The target was the excreted virulence factor EspC (Type VII ESX diderm) from Nocardia.

Target sequence: MADQDFHVVPEALKLEAEEIRQTSGHWDAAKDKIQGTPMDLNALGSFGKDNAAKFNLATARLATKLREGSASIQSAADGLKTCANHFEGLDADYYRKFGYIDAQLGY

Starting minibinder: SYEVKEILNDILDLLNKLLEEVKKKDLKAYRELKKIYDKIKKEVKDAKTVEEMVVIHQKQRQLFLDKMEVFKNN

A model of the two together, with the target as the first chain:
């Protein structure tokens, strides 16, 4: 491991976290598509009604798993960002203690 | 991902049971719907992305509706 990478790690982790979080959007879009097409139970008669209900239940399970997948990805991204912010704070405290970074990052 | 495929396979099981009912009523329709079912089953096995799995679910939905058309007649 190179010592130079320590100063880049928080920014790289934040970028990685944002890329991971944006991946959850694919799961949210998939969930929305699945939920947007339920079968009309009233249009299919008695035999179709029971089987359409079974299909709709399976569709609801699928939508739930897609939402859970998106939430899990978002949680992982948030955790990574929290780690990045923690390391950034340690870096900032280090350089503030020695006076290097605060004057240069004060935009 | 495995859990999404598990649900898609559960839907395939429902569709297969409906195929057996179609076979009892209309052998010609069964043969045509069986071909579509087999193609979708292969797609579930090969799917890798959530986008692919959504497309597969829409195909499963259409296949369900096609089977229900067989049963609308007395």
């Amino acid at each position: 491991m190179a010592d130079q990478d320590f100063h880049v790690v928080p920014e790289a982790l934040k970028l990685e976290a944002e890329e991971i979080r944006q991946t959850s959007g694919h799961w949210d879009a998939a969930k929305d598509k699945i939920q947007g097409t339920p079968m009309d139970l009233n249009a299919l008669g008695s035999f179709g009604k029971d089987n359409a209900a079974k299909f709709n239940l399976a569709t609801a399970r699928l939508a739930t798993k897609l939402r859970e997948g998106s939430a899990s990805i978002q949680s992982a991204a948030d955790g990574l960002k929290t780690c990045a912010n923690h390391f950034e704070g340690l870096d900032a405290d280090y350089y503030r203690k020695f006076g290097y970074i605060d004057a240069q990052l004060g935009y | 991902s495995y859990e999404v495929k598990e649900i898609l396979n559960d839907i395939l099981d429902l569709l297969n049971k409906l195929l057996e009912e179609v076979k009892k009523k209309d052998l010609k329709a069964y043969r045509e719907l069986k071909k579509i079912y087999d193609k979708i089953k292969k797609e579930v096995k090969d799917a890798k992305t959530v986008e692919e799995m959504v497309v597969i679910h829409q195909k499963q939905r259409q296949l369900f509706l096609d089977k229900m058309e067989v049963f609308k007649n007395n």

All structures and binding changes here were computed rather than measured, and reflect how a structure prediction model rated each variant's interface.

## Design 1

With p.Val4Leu + p.Val50Leu + p.Glu51Ile + p.Val54Tyr, predicted affinity fell sharply. The binder shifted on the target, and position 51 lost its hydrogen bond to target His26, a bond isoleucine's side chain cannot make. Binder Val54 had nestled against target Ala30, Lys33 and Ile34, whereas tyrosine reached only Ile34. Both new leucines met target Trp27, but position 4 left target Leu62 and position 50 left His26. The combined bulk may have displaced the binder. The starting sequence remained the reference, the design on which new swaps were made and judged.

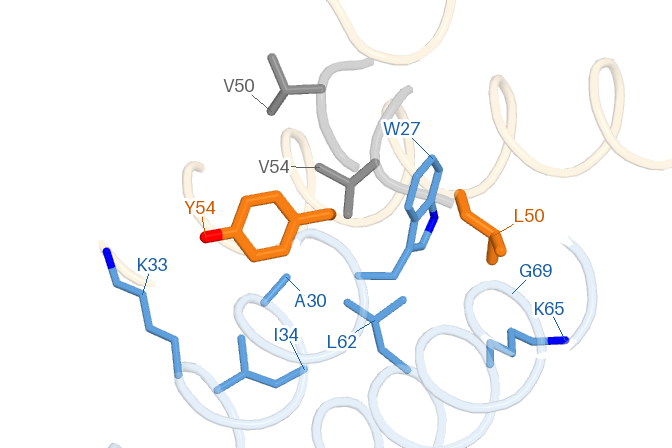
The p.Val54Tyr and p.Val50Leu swaps, with the old binder laid onto the new pose, old side chains gray, new ones orange, and target residues including Trp27, Ala30 and Ile34 blue. In every panel, a dashed line is a polar contact in that particular model; the discussion ignores those that don't recur across predictions.

## Design 2

The combination p.Ile7Met + p.Ile11Leu + p.Leu18Thr + p.Arg61Tyr made a much poorer predicted binder. At binder position 61, tyrosine still lay against target Thr37, Met39 and Phe55, but lacked arginine's hydrogen bond to the Thr37 backbone. Binder Thr18 no longer reached target Phe47, and binder His57 lost target Phe55. Positions 7 and 11 kept their partners, so the missing hydrogen bond and aromatic contacts seem the likelier causes.

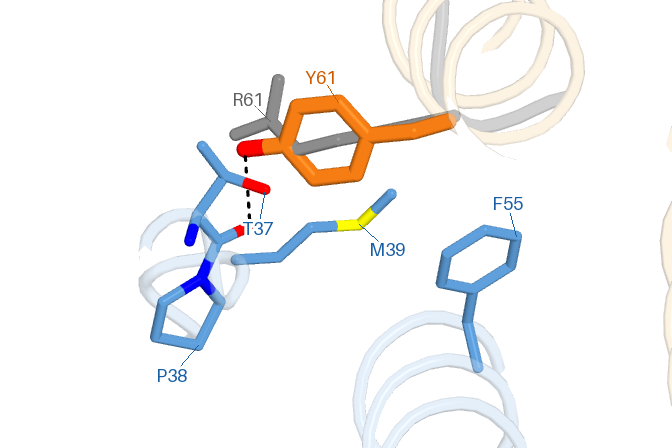
The p.Arg61Tyr swap beside target Thr37, Pro38, Met39 and Phe55.

## Design 3

The predicted effect of p.Glu3Leu + p.Glu51Leu was negative. Binder Leu3 stayed against target Lys65, but Leu51 gave up the hydrogen bond to target His26 and only grazed that residue and Ala30. Binder Ile7, Val50 and Val54 also lost target Lys65, His26 and Lys33, respectively, although Val54 gained Leu66. The extra hydrophobic surface apparently found little to bury itself against.

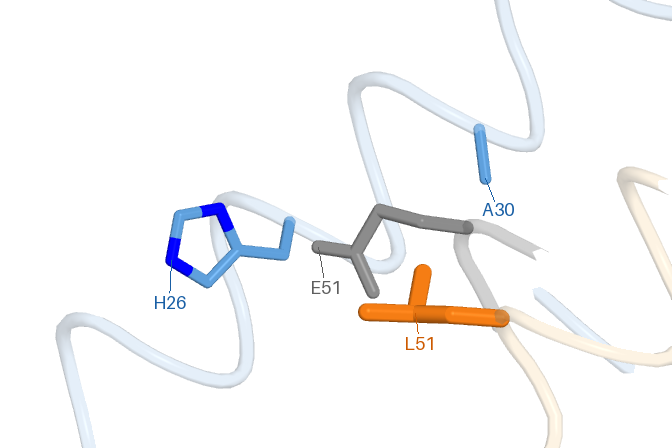
The p.Glu51Leu swap with target His26 and Ala30.

## Design 4

With p.Glu3Pro + p.Ile7Val, predicted affinity rose. Binder Pro3 kept the contact with target Lys65, while the smaller Val7 released Lys65 and stayed against target Arg61 and Leu62. The gains appeared next door: binder Val4 reached target Trp27, and binder Leu8 reached Leu62. Proline is often comfortable in a helix's first turn, and together the swaps may have let the first helix settle more snugly. This design became the reference.

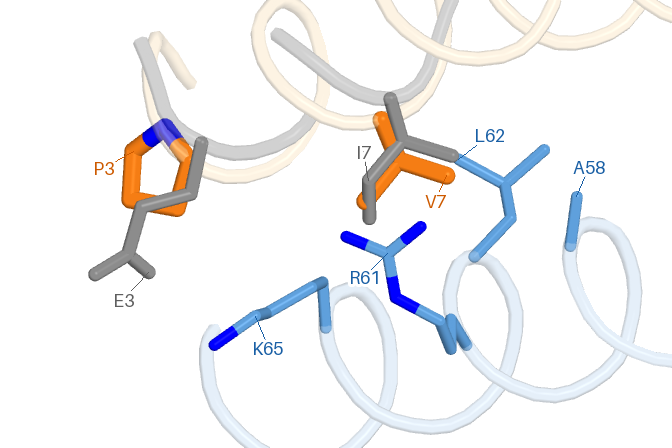
The p.Ile7Val and p.Glu3Pro swaps facing target Ala58, Arg61, Leu62 and Lys65.

## Design 5

Predicted binding was weaker after p.Leu8Phe + p.Ile11Val + p.Glu51Asn + p.Leu65Met. Binder Val11 retained target Phe55 but fell short of Ala58, and binder Asn51 had no lasting partner where glutamate had bonded to target His26. Binder Phe8 simply kept target Leu62. There were gains, including binder Met65 against target Leu44 and a hydrogen bond from binder His57 to target Thr37, but the shortened side chains may have cost more.

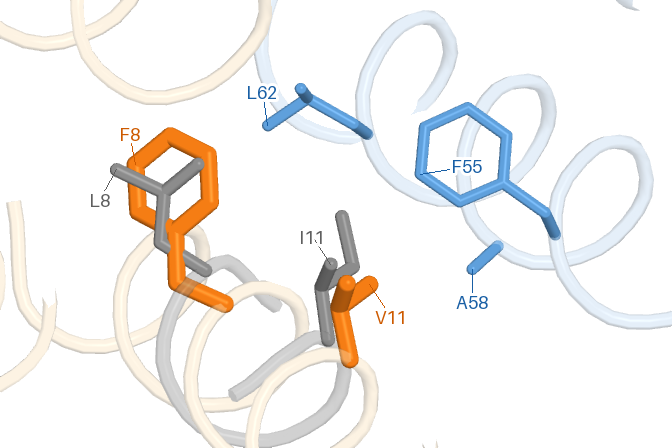
The p.Ile11Val and p.Leu8Phe swaps near target Phe55, Ala58 and Leu62.

## Design 6

The set p.Val4Phe + p.Asp10Glu + p.Leu14Val + p.Glu51Asn was predicted to diminish binding greatly. Binder Glu10 preserved the salt bridge to target Arg61, and Phe4 added target Lys65, though neighboring binder Leu8 lost target Leu62. Binder Leu14 had rested on target Lys54 and Phe55; valine only brushed target Asn51 and Lys54. The bond to target His26 disappeared again. Crowding at position 4 and lost reach at 14 and 51 could all have contributed.

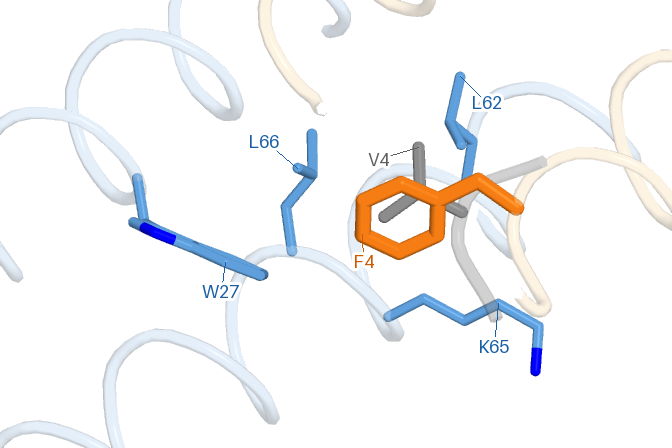
The p.Val4Phe swap among target Trp27, Leu62, Lys65 and Leu66.

## Design 7

For p.Val50Lys + p.Leu65Met, the predicted effect was strongly negative. Binder Lys50 still touched target His26 and Trp27 but lost Leu66, while Met65 kept target Met39. Binder Val4 also parted from Trp27, and binder Glu51 lost its hydrogen bond to His26. A long, charged side chain probably suited this largely hydrophobic patch less well than compact valine, although the methionine's share is unknown.

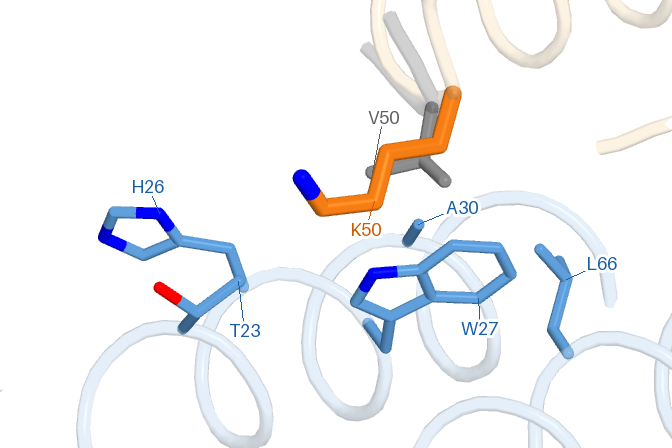
The p.Val50Lys swap with target residues including His26, Trp27 and Leu66.

## Design 8

Predicted affinity dropped steeply with p.Ser1Leu + p.Pro3Arg + p.Leu14Phe + p.Phe71Leu. Where proline had rested against target Lys65, binder Arg3 now put one positive charge near another, a plausible source of repulsion. Binder Phe14 kept target Lys54 and Phe55 and added Asn51, but binder Leu18 lost that same asparagine. The leucines at binder positions 1 and 71 retained target Trp27 and Phe47, respectively.

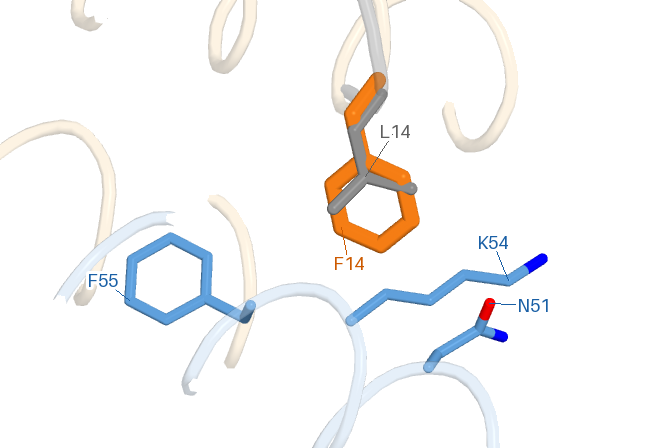
The p.Leu14Phe swap against target Asn51, Lys54 and Phe55.

## Design 9

The combination p.Lys17Ser + p.Met53Trp + p.His57Tyr + p.Gln58Phe made a better predicted binder. Binder Met53 and Gln58 had lacked consistent partners. Now Trp53 lay against target Trp27, and Phe58 covered target Lys33, Ile34 and Thr37, taking over the first two from binder Val54. Binder Tyr57 preserved histidine's contacts with target Ile34, Phe55, Thr59 and Leu62, including the hydrogen bond to Thr59, while position 17 stayed out of the interface.

Farther along the third helix, binder Phe64 and Met68 gained target Leu41. The new rings plausibly filled unused space, though no single swap can take the credit. All four were carried forward in the new reference.

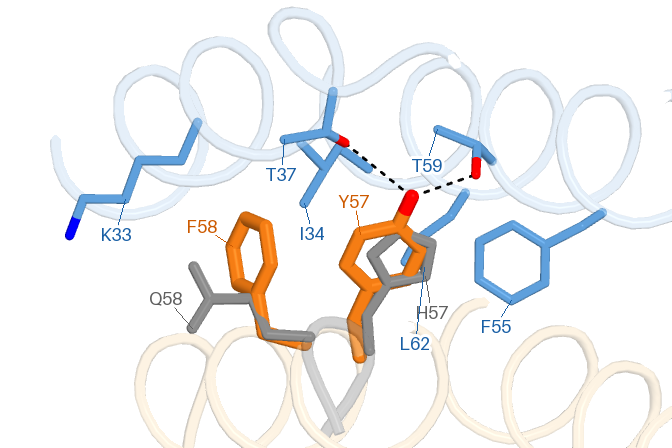
The p.His57Tyr and p.Gln58Phe swaps with target Lys33, Ile34, Thr37, Phe55, Thr59 and Leu62.

## Design 10

After p.Val4Leu + p.Leu18Ile + p.Gln60Asp + p.Leu65Arg, predicted binding was far weaker. Binder Arg65 remained on target Met39, and Asp60, like the glutamine before it, skimmed target Phe55. Both put charge beside nonpolar side chains, which may have been costly. Binder Phe64 and Met68 lost target Leu41, and binder Leu4 traded target Leu62 for Leu66. Closer contact from binder Ile18 to target Phe47 and Asn51 did not compensate.

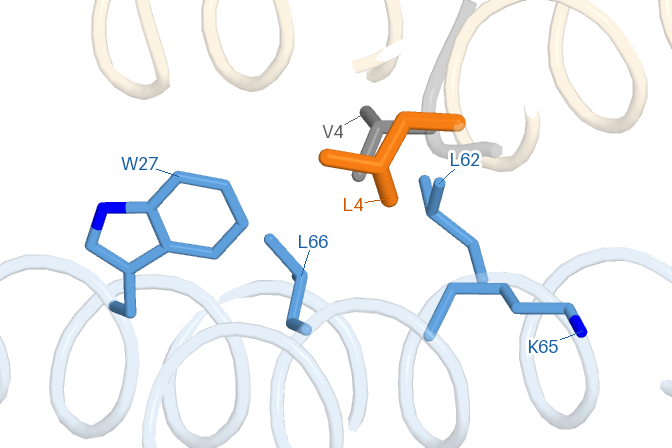
The p.Val4Leu swap beside target Trp27, Leu62, Lys65 and Leu66.

## Design 11

The pair p.Val50Glu + p.Gln60Leu had a large negative predicted effect. Binder Glu50 kept target Trp27 but lost His26, and Leu60 lost glutamine's faint touch on target Phe55. The whole binder moved, separating its Trp53 from Trp27 and its Val7 from target Arg61, and breaking the hydrogen bond to His26. Together with design 7, this suggests that position 50 accommodates neither sign of charge well.

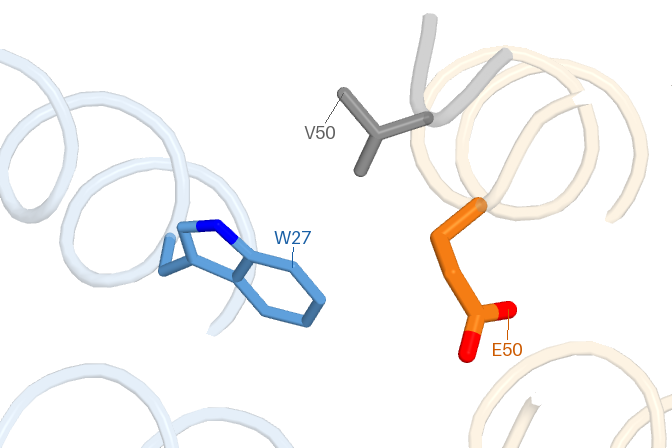
The p.Val50Glu swap near target Trp27, with the old binder laid onto the new pose.

## Design 12

Predicted affinity fell with p.Ile11Val + p.Arg61His + p.Phe71Trp + p.Lys72Arg. Binder His61 preserved the hydrogen bond to the backbone of target Thr37, but not arginine's packing against that residue. As in design 5, binder Val11 lost target Ala58. Binder Trp71 added target Leu44, which position 72 also continued to touch. Thinner packing at positions 11 and 61 may have outweighed that gain.

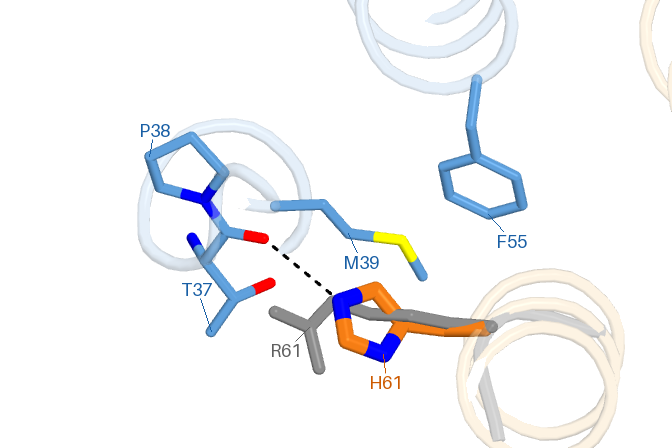
The p.Arg61His swap alongside target Thr37, Pro38, Met39 and Phe55.

## Design 13

Introducing p.Pro3Met + p.Leu14Arg + p.Leu18Phe + p.Phe58Tyr gave a far poorer predicted binder. Binder Tyr58 held only target Thr37, losing Lys33 and Ile34, perhaps because its hydroxyl favored another ring position. Binder Arg14 lost target Phe55 and remained beside the positively charged target Lys54, while Met3 scarcely reached target Lys65. Binder Phe18 engaged target Leu44, Phe47 and Asn51 more fully than leucine had, without rescuing the design.

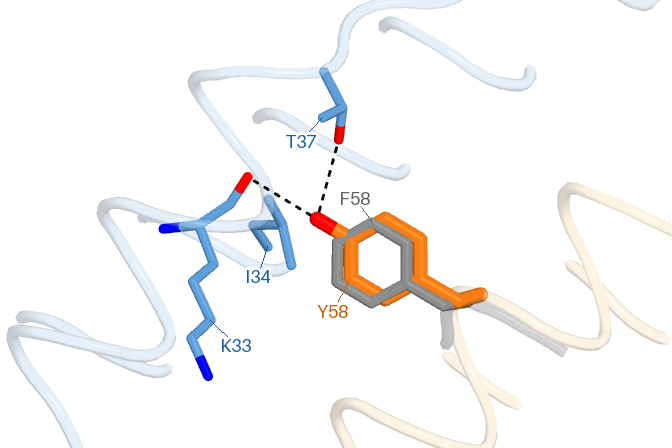
The p.Phe58Tyr swap facing target Lys33, Ile34 and Thr37.

## Design 14

Predicted binding was essentially unchanged by p.Lys48Glu + p.Phe71Leu. Binder position 48, in a loop, had no regular target partner with either charge. Binder Leu71 maintained the contact with target Phe47, suggesting that an aromatic ring was not essential there. Binder Phe64 and Met68 lost target Leu41 at little apparent cost. Neither swap was kept.

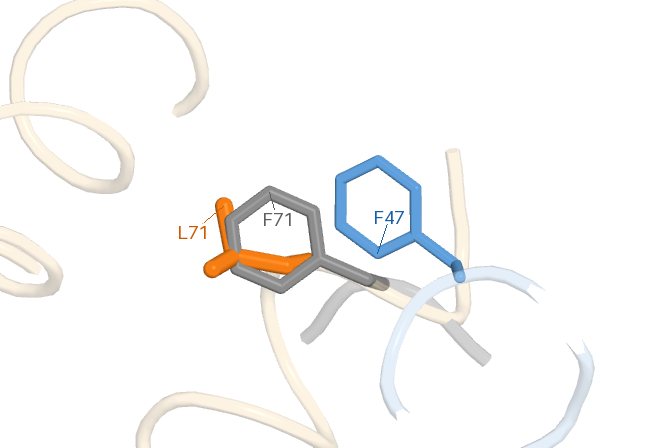
The p.Phe71Leu swap next to target Phe47.

## Design 15

With p.Val50Leu + p.Phe64Leu, predicted affinity stayed about level. Binder Leu50 kept target His26 and Trp27 and added Ala30. Binder Leu64 held target Met39 and Phe55, exchanging Leu41, Asn51 and Ala52 for Leu44. Gains and losses may have balanced. The hydrogen bond from binder Glu51 to target His26 also vanished, so its loss alone is an unlikely explanation for earlier setbacks. The reference stayed the same.

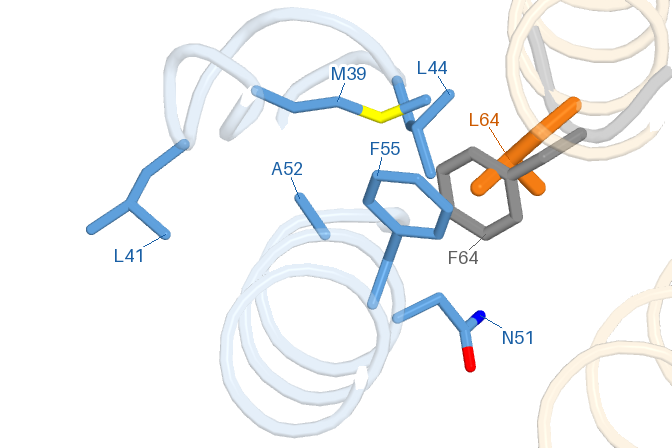
The p.Phe64Leu swap among target Met39, Leu41, Leu44, Asn51, Ala52 and Phe55.

## Design 16

The swaps p.Leu65Ala + p.Phe71Trp were predicted to diminish binding. Binder Ala65 lost leucine's contact with target Met39 and only brushed Leu44, while binder Trp71 came away from target Phe47. Tryptophan had reached Phe47 in design 12, so its placement probably depended on its surroundings. Removing Leu65 may have loosened this end of the interface.

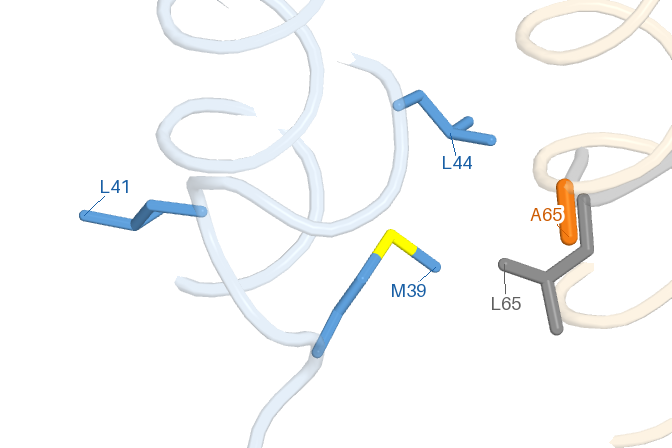
The p.Leu65Ala swap near target Met39, Leu41 and Leu44.

## Design 17

Predicted binding became much weaker with p.Val7Ser + p.Phe64Trp. Small, polar Ser7 on the binder retained target Leu62 but lost target Arg61. Binder Trp64 gained target Leu44 and lost Leu41 and Ala52, as leucine had without an overall penalty in design 15. This time, however, binder Leu14 also left target Phe55. The larger ring may have disturbed its neighbors while serine weakened the first helix's hydrophobic face.

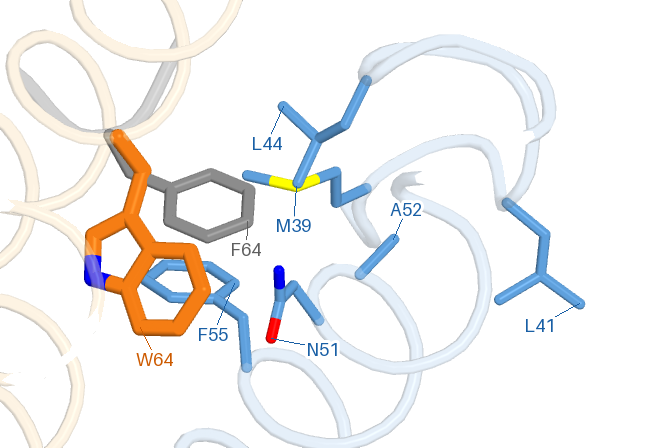
The p.Phe64Trp swap with target residues including Met39, Leu44, Asn51 and Phe55.

## Design 18

The predicted effect of p.Tyr57Trp + p.Asn73Lys was negative. Binder Trp57 kept all of tyrosine's partners, including the hydrogen bond to target Thr59, and added target Thr37. Position 73 remained off the interface, so the swapped residues' own contacts do not explain the result. Crowding is possible, since binder Val4, Phe58 and Arg61 lost target Trp27, Lys33 and Met39, respectively.

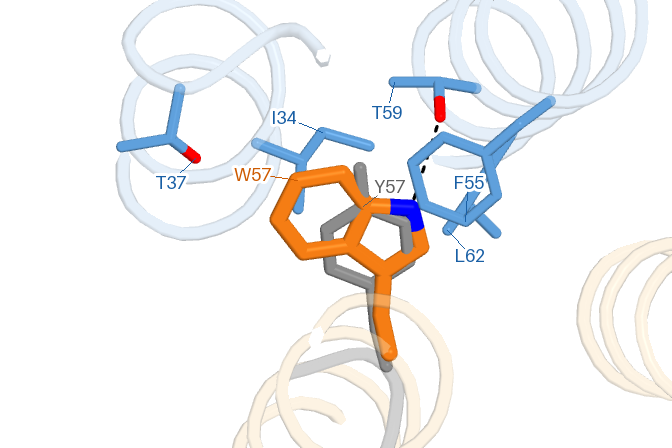
The p.Tyr57Trp swap amid target Ile34, Thr37, Phe55, Thr59 and Leu62.

## Design 19

With p.Val50Phe + p.Phe58Ser, predicted affinity fell a long way. The binder could not be placed reliably, leaving no new contacts to interpret. In the reference, binder Val50 had met target His26 and Trp27, and Phe58 had covered target Lys33, Ile34 and Thr37. Adding a ring at the first site while removing one from the second may have disrupted both.

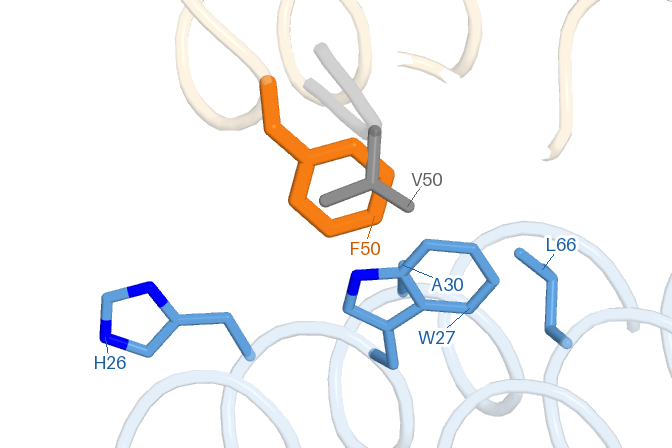
The p.Val50Phe swap with target His26, Trp27, Ala30 and Leu66.

## What the predictions favor

Design 9 was the best overall, and a far better predicted binder than the start. It carried p.Glu3Pro + p.Ile7Val + p.Lys17Ser + p.Met53Trp + p.His57Tyr + p.Gln58Phe, and its interface was modelled with confidence.

Final sequence: SYPVKEVLNDILDLLNSLLEEVKKKDLKAYRELKKIYDKIKKEVKDAKTVEEWVVIYFKQRQLFLDKMEVFKNN

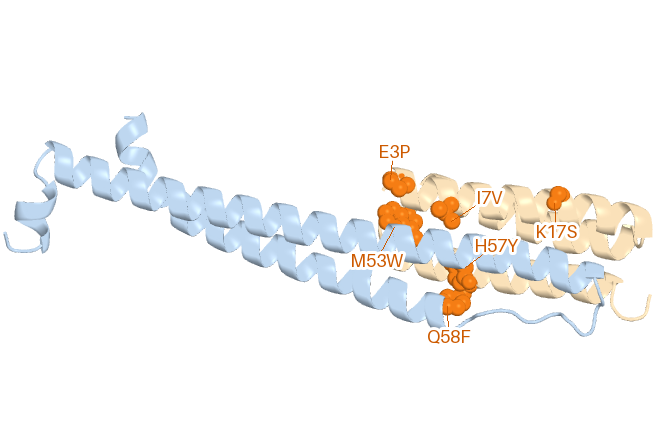
The final complex, with the target pale blue, the binder pale orange, and side chains that differ from the start as orange spheres.

On the binder's first helix, the predictions favor compact Pro3, Val4 and Val7 around target Leu62 and Lys65, followed by longer aliphatic side chains: Leu8 on target Leu62, and Ile11 and Leu14 on target Phe55. Binder Asp10 supplies a salt bridge to target Arg61.

On the third helix, they favor valine or possibly leucine at 50 and aromatics at 53, 57 and 58, spanning target Trp27, Ile34 and Phe55. Binder Tyr57 and Arg61 combine packing with hydrogen bonds to target Thr59 and the Thr37 backbone, while binder Glu51's bond to target His26 appears more dispensable. Hydrophobic residues at binder positions 64, 65, 68 and 71 cover target Met39, Leu44 and Phe47, with leucine apparently tolerated at 64 and 71.

Because the swaps came in groups, the warnings are inferences. The predictions disfavor charge at binder positions 50 and 65, arginine facing the target's lysines from 3 or 14, extra bulk at 4, tryptophan at 57 or 64, and shortened side chains at 11, 14, 58 or 65.